# Side-chain swaps in a nanobody against a Vibrionaceae MGMT family protein

The starting design was a nanobody (VHH) set against helices and neighboring loops of an MGMT family protein from Vibrionaceae. All structures and binding effects described here were computed, and none was measured.

Target sequence: MKWNQLLDLLKSSLPLGSITTYGELSDHLFGHREGGQSVRSMLQAAVDSDFTNSRFTNRVIYTNGKVADVNGQIYQLEAEGIEIKDNRVDLSKVKLVTF

Starting nanobody: QVQLVESGGALVQPGGSLRLSCAASGFTVRSASMRWYRQAPGKEREWVAGIARNTSFTSYEDSVKGRFTISRDDARNTVYLQMNSLKPEDTAVYYCAKKVQTGRGEYYFYWGQGTQVTVSS

Predicted structure:
């Protein structure tokens, strides 16, 4: 799996104001939720290639709702109308995309 | 009532091909997260392939990449697994699964009854 295919999935599936998690992507890509590090590495490769890809990768957060706040993530998510308290999103109150 | 019925399992020689079918009822496969799993005797059930809802995005376990293809026929409400270049190690009961999201990052699966694939010389 190359990061560009994963990025294309995010572009087609994650509109402004929606989010998904590393766990959801890991479960789809590898059949289990324990591959979050591999998912993060692929998303970082996309950003390393072109920083504007962060518009889409910033909509991916940790499975428990935590936000890492890299690449301007918190600023972007708040601008998109997502409430963040103590670096955490309440997953029951957002548009959570699954695959 | 969600129902998944697998078919197409058979005894085949190494190098052979099979196509498994998963006929679904009680939901639309196009809008669901659909997976294939397999379980060999004495082993844990393992993920084989997946197709994401509402897209053509597919993913595969490393040992089947390039040999297996998951696909979906929306008109027949059916998911397929095309298996080529079969090896004895592919011998297992194959299960179709629908992922059901519970809303807090938790989920479970509906499973079919399974179909037996045996690859033997």
């Amino acid at each position: 799996m190359k990061w560009n295919q994963l990025l294309d999935l995010l572009k087609s599936s994650l509109p402004l104001g929606s989010i998904t998690t590393y766990g959801e992507l890991s479960d789809h890509l590898f059949g289990h939720r324990e591959g979050g590090q591999s998912v993060r590495s692929m998303l970082q490769a996309a950003v390393d290639s072109d920083f504007t890809n962060s518009r889409f990768t910033n909509r991916v957060i940790y499975t428990n709702g935590k936000v890492a706040d890299v690449n301007g993530q918190i600023y972007q998510l708040e601008a998109e109308g997502i409430e963040i308290k103590d670096n955490r999103v309440d997953l029951s109150k957002v548009k959570l995309v699954t695959f | 009532q969600v129902q998944l019925v697998e078919s197409g399992g058979a005894l085949v020689q190494p190098g052979g091909s099979l196509r498994l079918s998963c006929a679904a009822s009680g939901f639309t496969v196009r809008s669901a997260s659909m997976r294939w799993y397999r379980q060999a005797p004495g082993k844990e059930r393992e993920w084989v392939a997946g197709i994401a809802r509402n897209t053509s995005f597919t993913s595969y376990e490393d040992s089947v990449k390039g040999r297996f293809t998951i696909s979906r026929d929306d008109a027949r409400n059916t998911v397929y697994l095309q298996m080529n270049s079969l090896k004895p190690e592919d011998t297992a009961v194959y299960y179709c699964a629908k992922k059901v999201q519970t809303g807090r990052g938790e989920y479970y699966f509906y499973w079919g009854q399974g179909t037996q694939v045996t690859v033997s010389s």

Numbering is sequential along each chain, not by an antibody scheme.

In the nanobody's CDR1, Ser33 hydrogen-bonded to the backbone of target Phe99, and Arg35 formed a salt bridge with target Asp27. Framework Trp47 lay on target Phe30 and Gly31. CDR2 covered target His28 and reached both ends of the target chain. In CDR3, Lys99 paired with target Glu24 and Asp27, while Tyr107 rested against target Arg33.

## Round 1: Ala52Pro and Tyr108Lys

Binder Ala52 in CDR2 touched target His28, whereas Tyr108 in CDR3 had no lasting contact. Owing to the two swaps, the modelled complex strengthened greatly, and both were carried forward.

Pro52 touched target Phe99 as well as His28, and Lys108 found no steady partner. Nearby, binder Phe57 shifted its contacts toward target Asp8. The proline ring may have filled a gap between two aromatic side chains, but neither swap was tested alone.

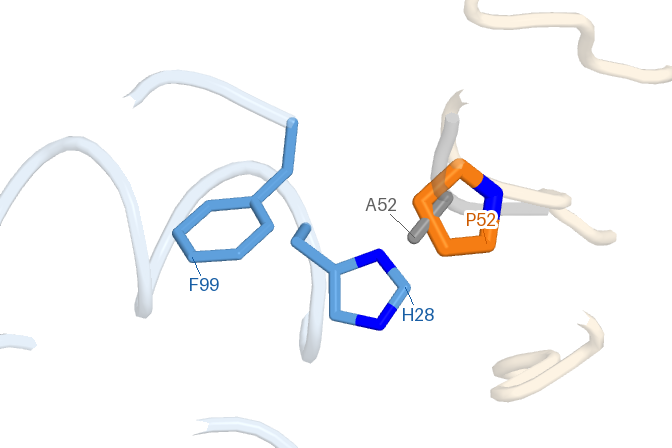
Ala52Pro beside target His28 and Phe99, with the old side chain gray, the new one orange and target residues blue. These views use one predicted model apiece and draw its polar contacts as dashes; the description keeps to bonds found in a majority of the models.

## Round 2: Gly105Tyr

Binder Gly105 in CDR3 only grazed target Glu24 and Arg33. When assessed, the tyrosine variant was predicted to fall far short of the best design so far.

Tyr105 lay against target Thr63 and Leu91 and hydrogen-bonded to the Thr63 backbone. However, binder Gln101 lost its packing with target Thr98, as did binder Tyr107 with target Glu24 and Asp27. Making room for the ring probably disturbed the rest of the loop.

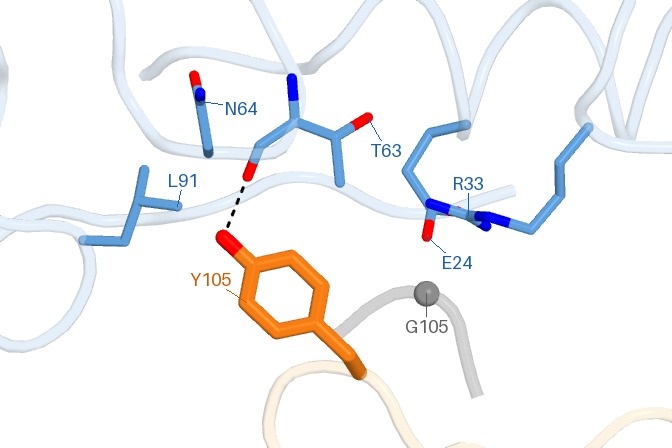
Gly105Tyr with target Glu24, Arg33, Thr63 and Leu91.

## Round 3: Gln101Asp and Gly105Met

In CDR3, Gln101 hydrogen-bonded to target Glu24 and touched Thr98, while binder Gly105 skimmed target Glu24 and Arg33. This variant showed a loss in predicted affinity.

Asp101 put a negative charge beside target Glu24. Met105 reached target Glu24 and Thr63, but binder Tyr107 lost its hydrogen bond to target Arg33. Charge repulsion, loop crowding or both could have been responsible.

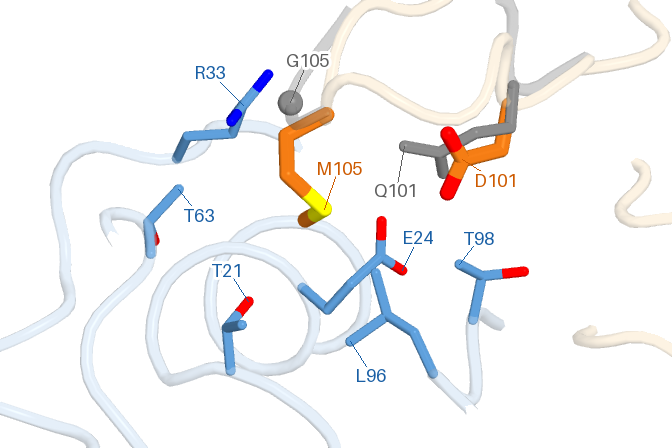
Gln101Asp and Gly105Met with target Glu24, Arg33, Thr63 and Thr98.

## Round 4: Arg53Glu

Binder Arg53 in CDR2 hydrogen-bonded to the side chain and backbone of target Thr98. With the charge reversed, the computed complex weakened.

Glu53 made no stable contact, and binder Tyr107 stopped packing against target Glu24. The new charge may have mattered more than the missing bonds, since the target chain ends in a carboxylate at nearby Phe99.

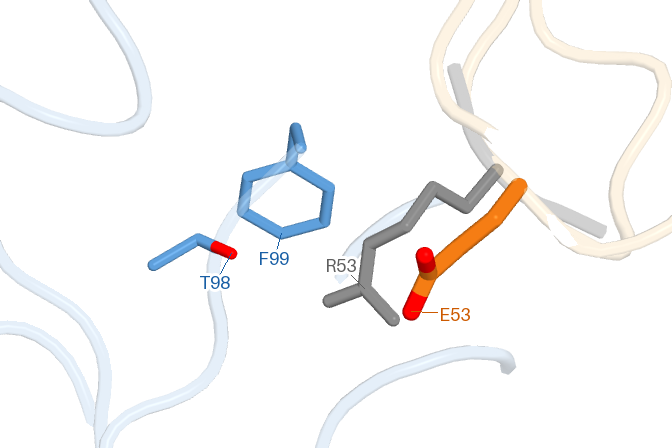
Arg53Glu near target Thr98 and Phe99.

## Round 5: Arg35Asn and Pro52Asn

Binder Arg35 held target Asp27 through a salt bridge and a hydrogen bond to its backbone, and binder Pro52 sat against target His28 and Phe99. The doubly swapped binder was predicted to underperform the best design so far by a wide margin.

It could not be placed reliably on the target. Asparagine lacks arginine's reach and charge as well as proline's rigidity, so either swap might have done the damage.

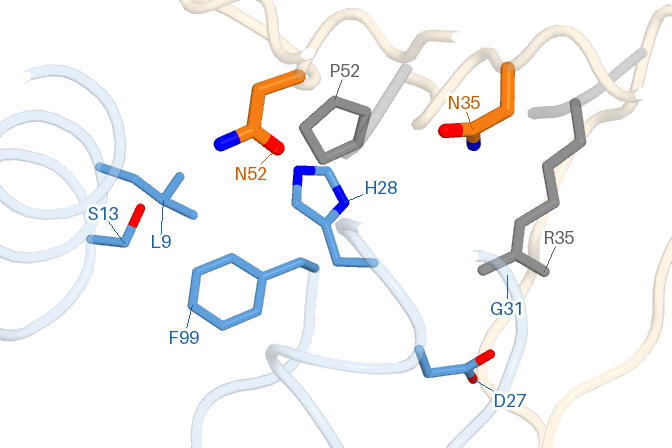
Arg35Asn and Pro52Asn with target Asp27, His28 and Phe99.

## Round 6: Arg53Leu and Arg104Leu

Binder Arg53 was bonded to target Thr98, and Arg104 in CDR3 leaned on target Leu91. The variant showed essentially no change in predicted affinity and was not adopted.

Leu53 only brushed target Thr98 and Phe99, while Leu104 kept the contact with target Leu91. Unless the swaps offset each other, the Arg53 hydrogen bonds were dispensable, and an aliphatic chain was enough at binder position 104.

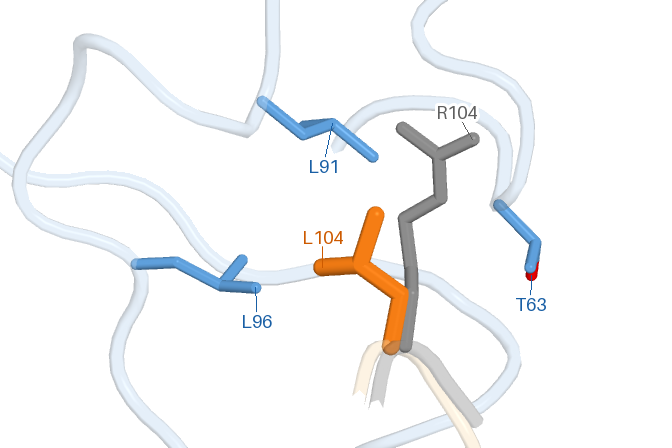
Arg104Leu with target Thr63, Leu91 and Leu96.

## Round 7: Pro52Gln and Tyr107Phe

Binder Pro52 touched target His28 and Phe99. Binder Tyr107 lay across target Glu24, Asp27 and Arg33, hydrogen-bonding to Glu24 and Arg33. Owing to these swaps, the modelled complex weakened sharply.

No dependable binding arrangement emerged. Phenylalanine lacks tyrosine's hydrogen-bonding hydroxyl, and glutamine is longer and more polar than proline, but this round could not separate their effects.

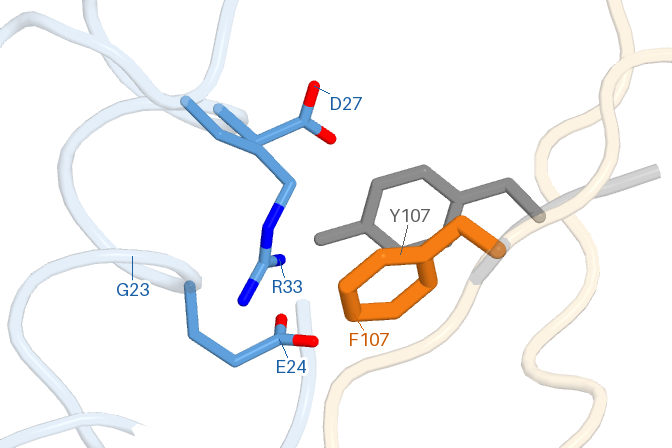
Tyr107Phe with target Glu24, Asp27 and Arg33.

## Round 8: Gly105Asp

Binder Gly105, in faint contact with target Glu24 and Arg33, received a short acidic side chain. On assessment, predicted binding was far below that of the best design so far.

Asp105 did form a salt bridge with target Arg33, but binder Tyr107 lost its packing against target Glu24. The bridge apparently could not repay the loss of glycine's small size and backbone freedom.

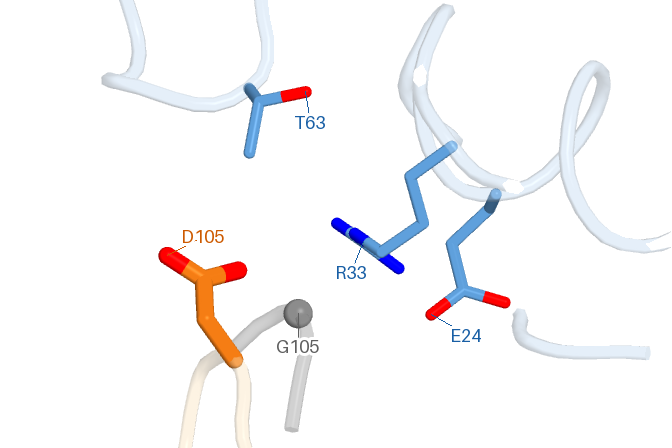
Gly105Asp with target Glu24, Arg33 and Thr63.

## Round 9: Arg35Tyr and Gly105Glu

Binder Arg35 was paired with target Asp27, and binder Gly105 lay at the edge of target Glu24 and Arg33. The variant suffered a large loss in computed affinity.

Its position on the target was too uncertain to read contacts from. Tyrosine cannot replace a salt bridge, and glutamate occupied a site that had already resisted side chains, so both plausibly contributed.

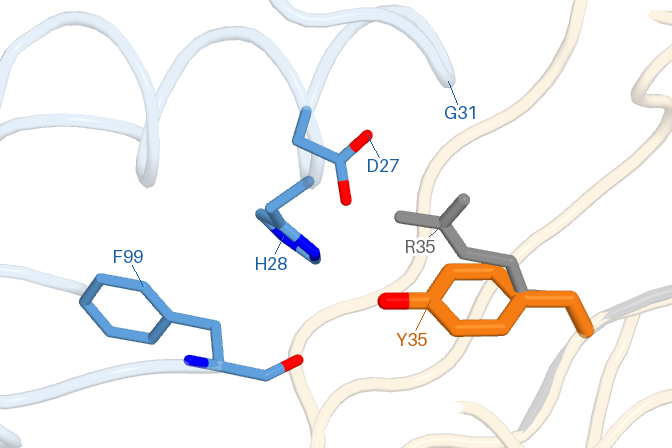
Arg35Tyr, laid onto the earlier design's pose, with target Asp27, His28, Gly31 and Phe99.

## Round 10: Ser59Ile and Arg104Trp

Binder Ser59 in CDR2 touched target His28 and Leu29 and hydrogen-bonded to the His28 backbone. Binder Arg104 rested on target Leu91. With both swaps in place, the predicted complex became much weaker.

The model gave no trustworthy pose. Isoleucine may have crowded a close polar contact while removing its hydroxyl, although the bulk of tryptophan could also have interfered.

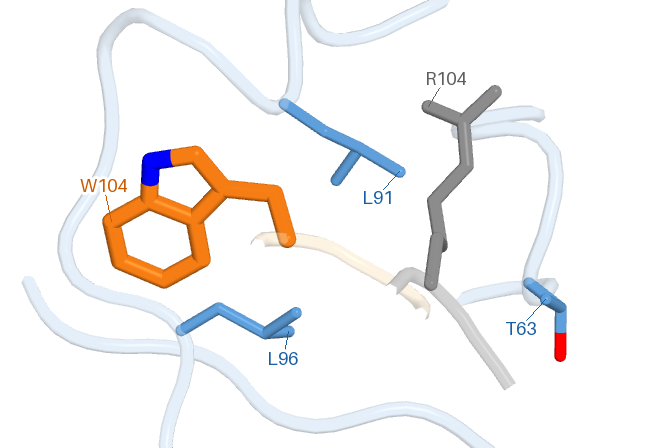
Arg104Trp, laid onto the earlier design's pose, with target Thr63, Leu91 and Leu96.

## Round 11: Pro52Gln

Binder Pro52, seated against target His28 and Phe99, was now swapped alone. The resulting nanobody was expected to perform far worse than the best design so far.

It had no convincing placement, so this swap alone could account for round 7, leaving the effect of Tyr107Phe unknown. The site probably needs a compact residue, and proline may also help hold CDR2 in shape.

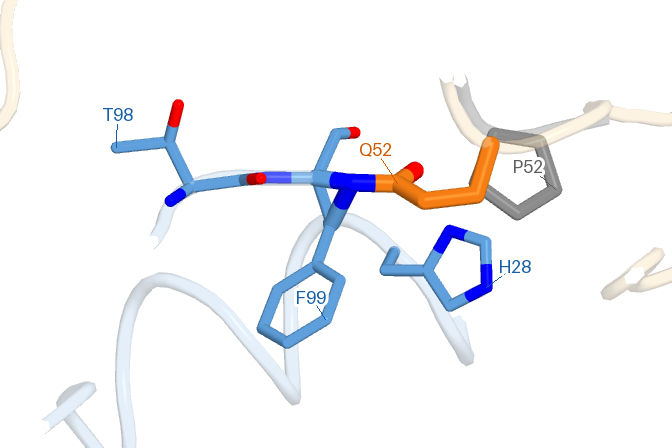
Pro52Gln with target His28, Thr98 and Phe99.

## Round 12: Thr55Gln and Gly105Trp

Binder Thr55 in CDR2 had no regular partner, and binder Gly105 scarcely met target Glu24 and Arg33. Modelled against the target, this variant lost affinity.

Gln55 hydrogen-bonded to target Ser12, and Trp105 spread over target Thr21, Glu24, Thr63 and Leu96. Yet binder Gln101 and Tyr107 lost their packing with target Thr98 and Glu24, respectively. As in round 2, the added contacts seemed to come at the expense of more useful ones.

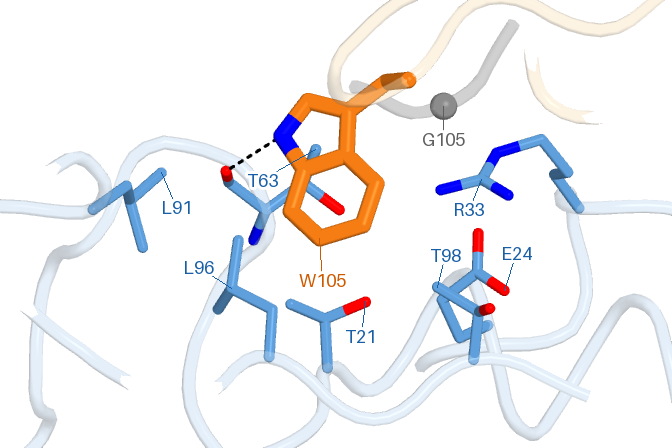
Gly105Trp with target Thr21, Glu24, Thr63 and Leu96.

## Round 13: Ser33Met and Pro52Leu

Binder Ser33 hydrogen-bonded to the backbone of target Phe99, and binder Pro52 touched that residue and target His28. Owing to the pair of swaps, the computed complex weakened severely.

No reliable pose was found. Two larger side chains may have overfilled the space around target Phe99, even though both were hydrophobic.

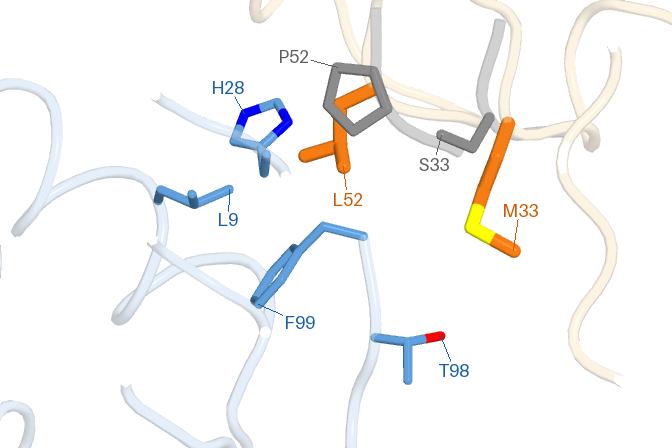
Ser33Met and Pro52Leu with target His28, Thr98 and Phe99.

## Round 14: Arg53Tyr and Ser59Leu

In CDR2, Arg53 hydrogen-bonded to target Thr98, and Ser59 to the backbone of target His28. Once assessed, the variant trailed far behind the best design so far in predicted binding.

Its docking remained unresolved. Binder position 53 had accepted leucine, whereas both variants with a larger hydrophobic residue at 59 fared badly. That cast suspicion on Ser59Leu without isolating it.

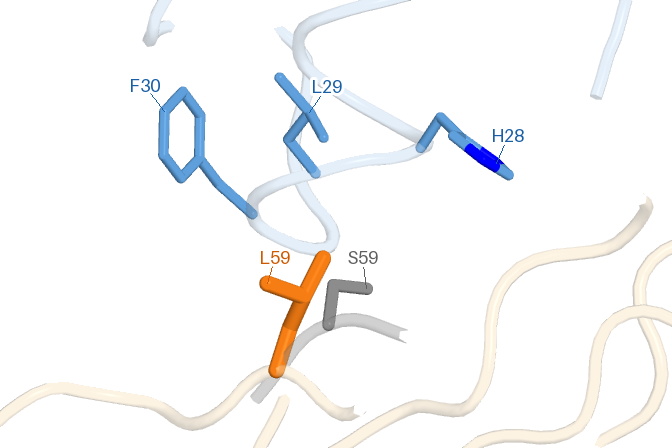
Ser59Leu with target His28, Leu29 and Phe30.

## Round 15: Ser33Met

Binder Ser33, hydrogen-bonded to the backbone of target Phe99, was swapped by itself. The variant showed a drop in predicted affinity.

Met33 lay against target Thr98 and Phe99, and binder Arg35 picked up a bond to the Phe99 backbone. Meanwhile, binder Tyr107 lost its packing with target Glu24, Asp27 and Arg33. The longer side chain likely shifted how the nanobody sat.

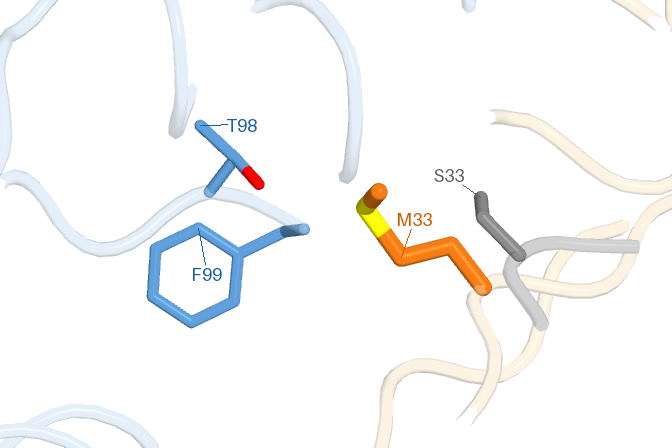
Ser33Met beside target Thr98 and Phe99.

## Round 16: Phe57Asn

Binder Phe57 in CDR2 lay on target Asp8, Leu9 and Ser12, and its backbone hydrogen-bonded to target His28. Owing to this swap, the modelled complex strengthened greatly, and the variant became the best design so far.

Asn57 kept the backbone bond and the contact with target Leu9. It added hydrogen bonds to target His28 and to both the side chain and backbone of target Gln5. The backbone of binder Thr58 also bonded to target Gln5, and binder Ser59 to target Gln5 and His28. A small amide probably suited this largely polar patch better than a phenyl ring and let its neighbors join the network.

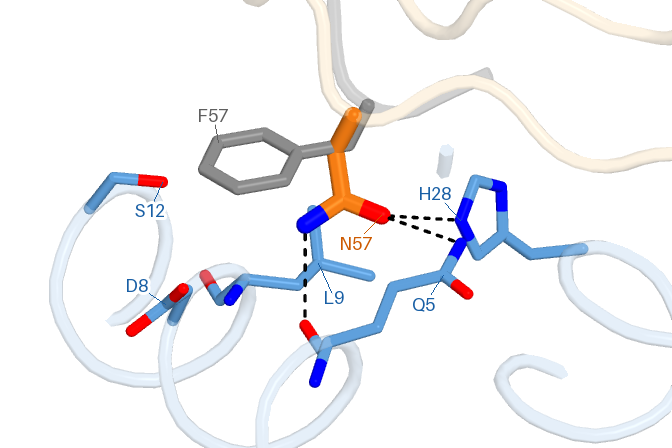
Phe57Asn with target Gln5, Asp8, Leu9, Ser12 and His28.

## Round 17: Arg35Tyr and Arg104Leu

Binder Arg35 still held target Asp27, and binder Arg104 touched target Thr63 and Leu91. This variant was predicted to perform much worse than the best design so far and was set aside.

It could not be positioned with confidence. Because Arg104Leu had appeared harmless in round 6, removal of the Arg35 salt bridge was the likelier cause.

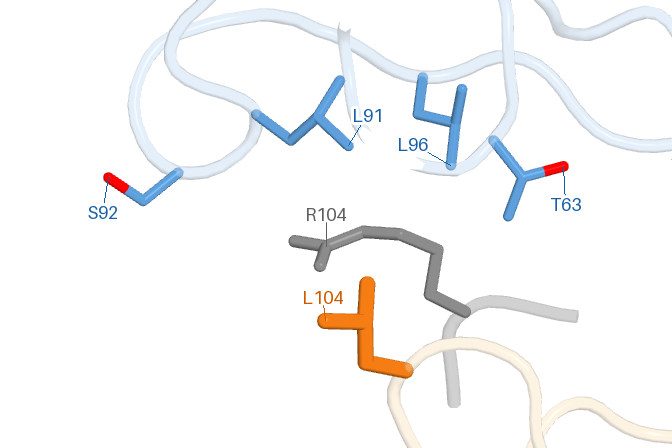
Arg104Leu, laid onto the earlier design's pose, with target Thr63, Leu91, Ser92 and Leu96.

## The final design

The overall best design came from round 16 and carried Ala52Pro, Phe57Asn and Tyr108Lys. It was predicted to bind far better than the start, with a confidently modelled interface.

Final nanobody: QVQLVESGGALVQPGGSLRLSCAASGFTVRSASMRWYRQAPGKEREWVAGIPRNTSNTSYEDSVKGRFTISRDDARNTVYLQMNSLKPEDTAVYYCAKKVQTGRGEYKFYWGQGTQVTVSS

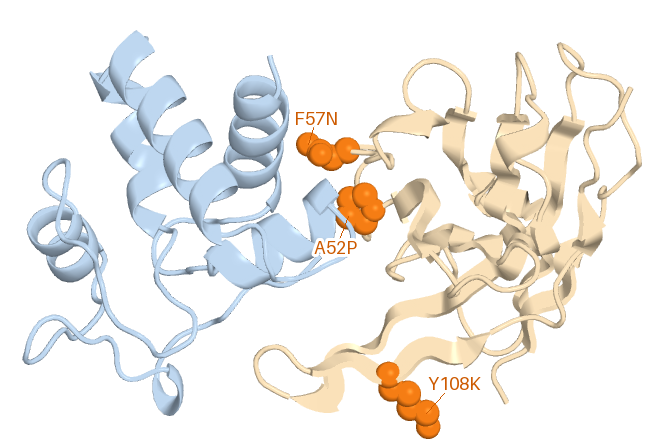
The whole final complex, with the target pale blue, the binder pale orange and side chains that differ from the start as orange spheres.

## What this target wants from a binder

The predictions favor compact polar side chains facing target Gln5 and His28. Asparagine at binder position 57 gave the only gain traced to a single swap, sharing a hydrogen-bond network with Ser59 and the Thr58 backbone. Around target His28 and Phe99, they favor proline at binder position 52 and a small hydrogen-bonding serine at 33. Binder Lys108 arrived with the proline, and its own value is unknown.

The acidic patch of target Glu24 and Asp27 appears to want positive charges and hydrogen-bond donors, supplied by binder Arg35, Lys99 and Tyr107. Every variant lacking Arg35 was predicted to bind far worse, though each carried a second swap. The case for Lys99 and Tyr107 rests mainly on their contacts. Glycine is favored at binder position 105, probably because it lets Tyr107 stay seated, while positions 53 and 104 tolerated leucine together.

The predictions argue against any of the tested side chains at binder position 105 and against more bulk at 33, 52 and probably 59. They also disfavor an acid at 53 and possibly at 101. On this surface, a new contact was generally a poor trade when neighboring residues lost theirs.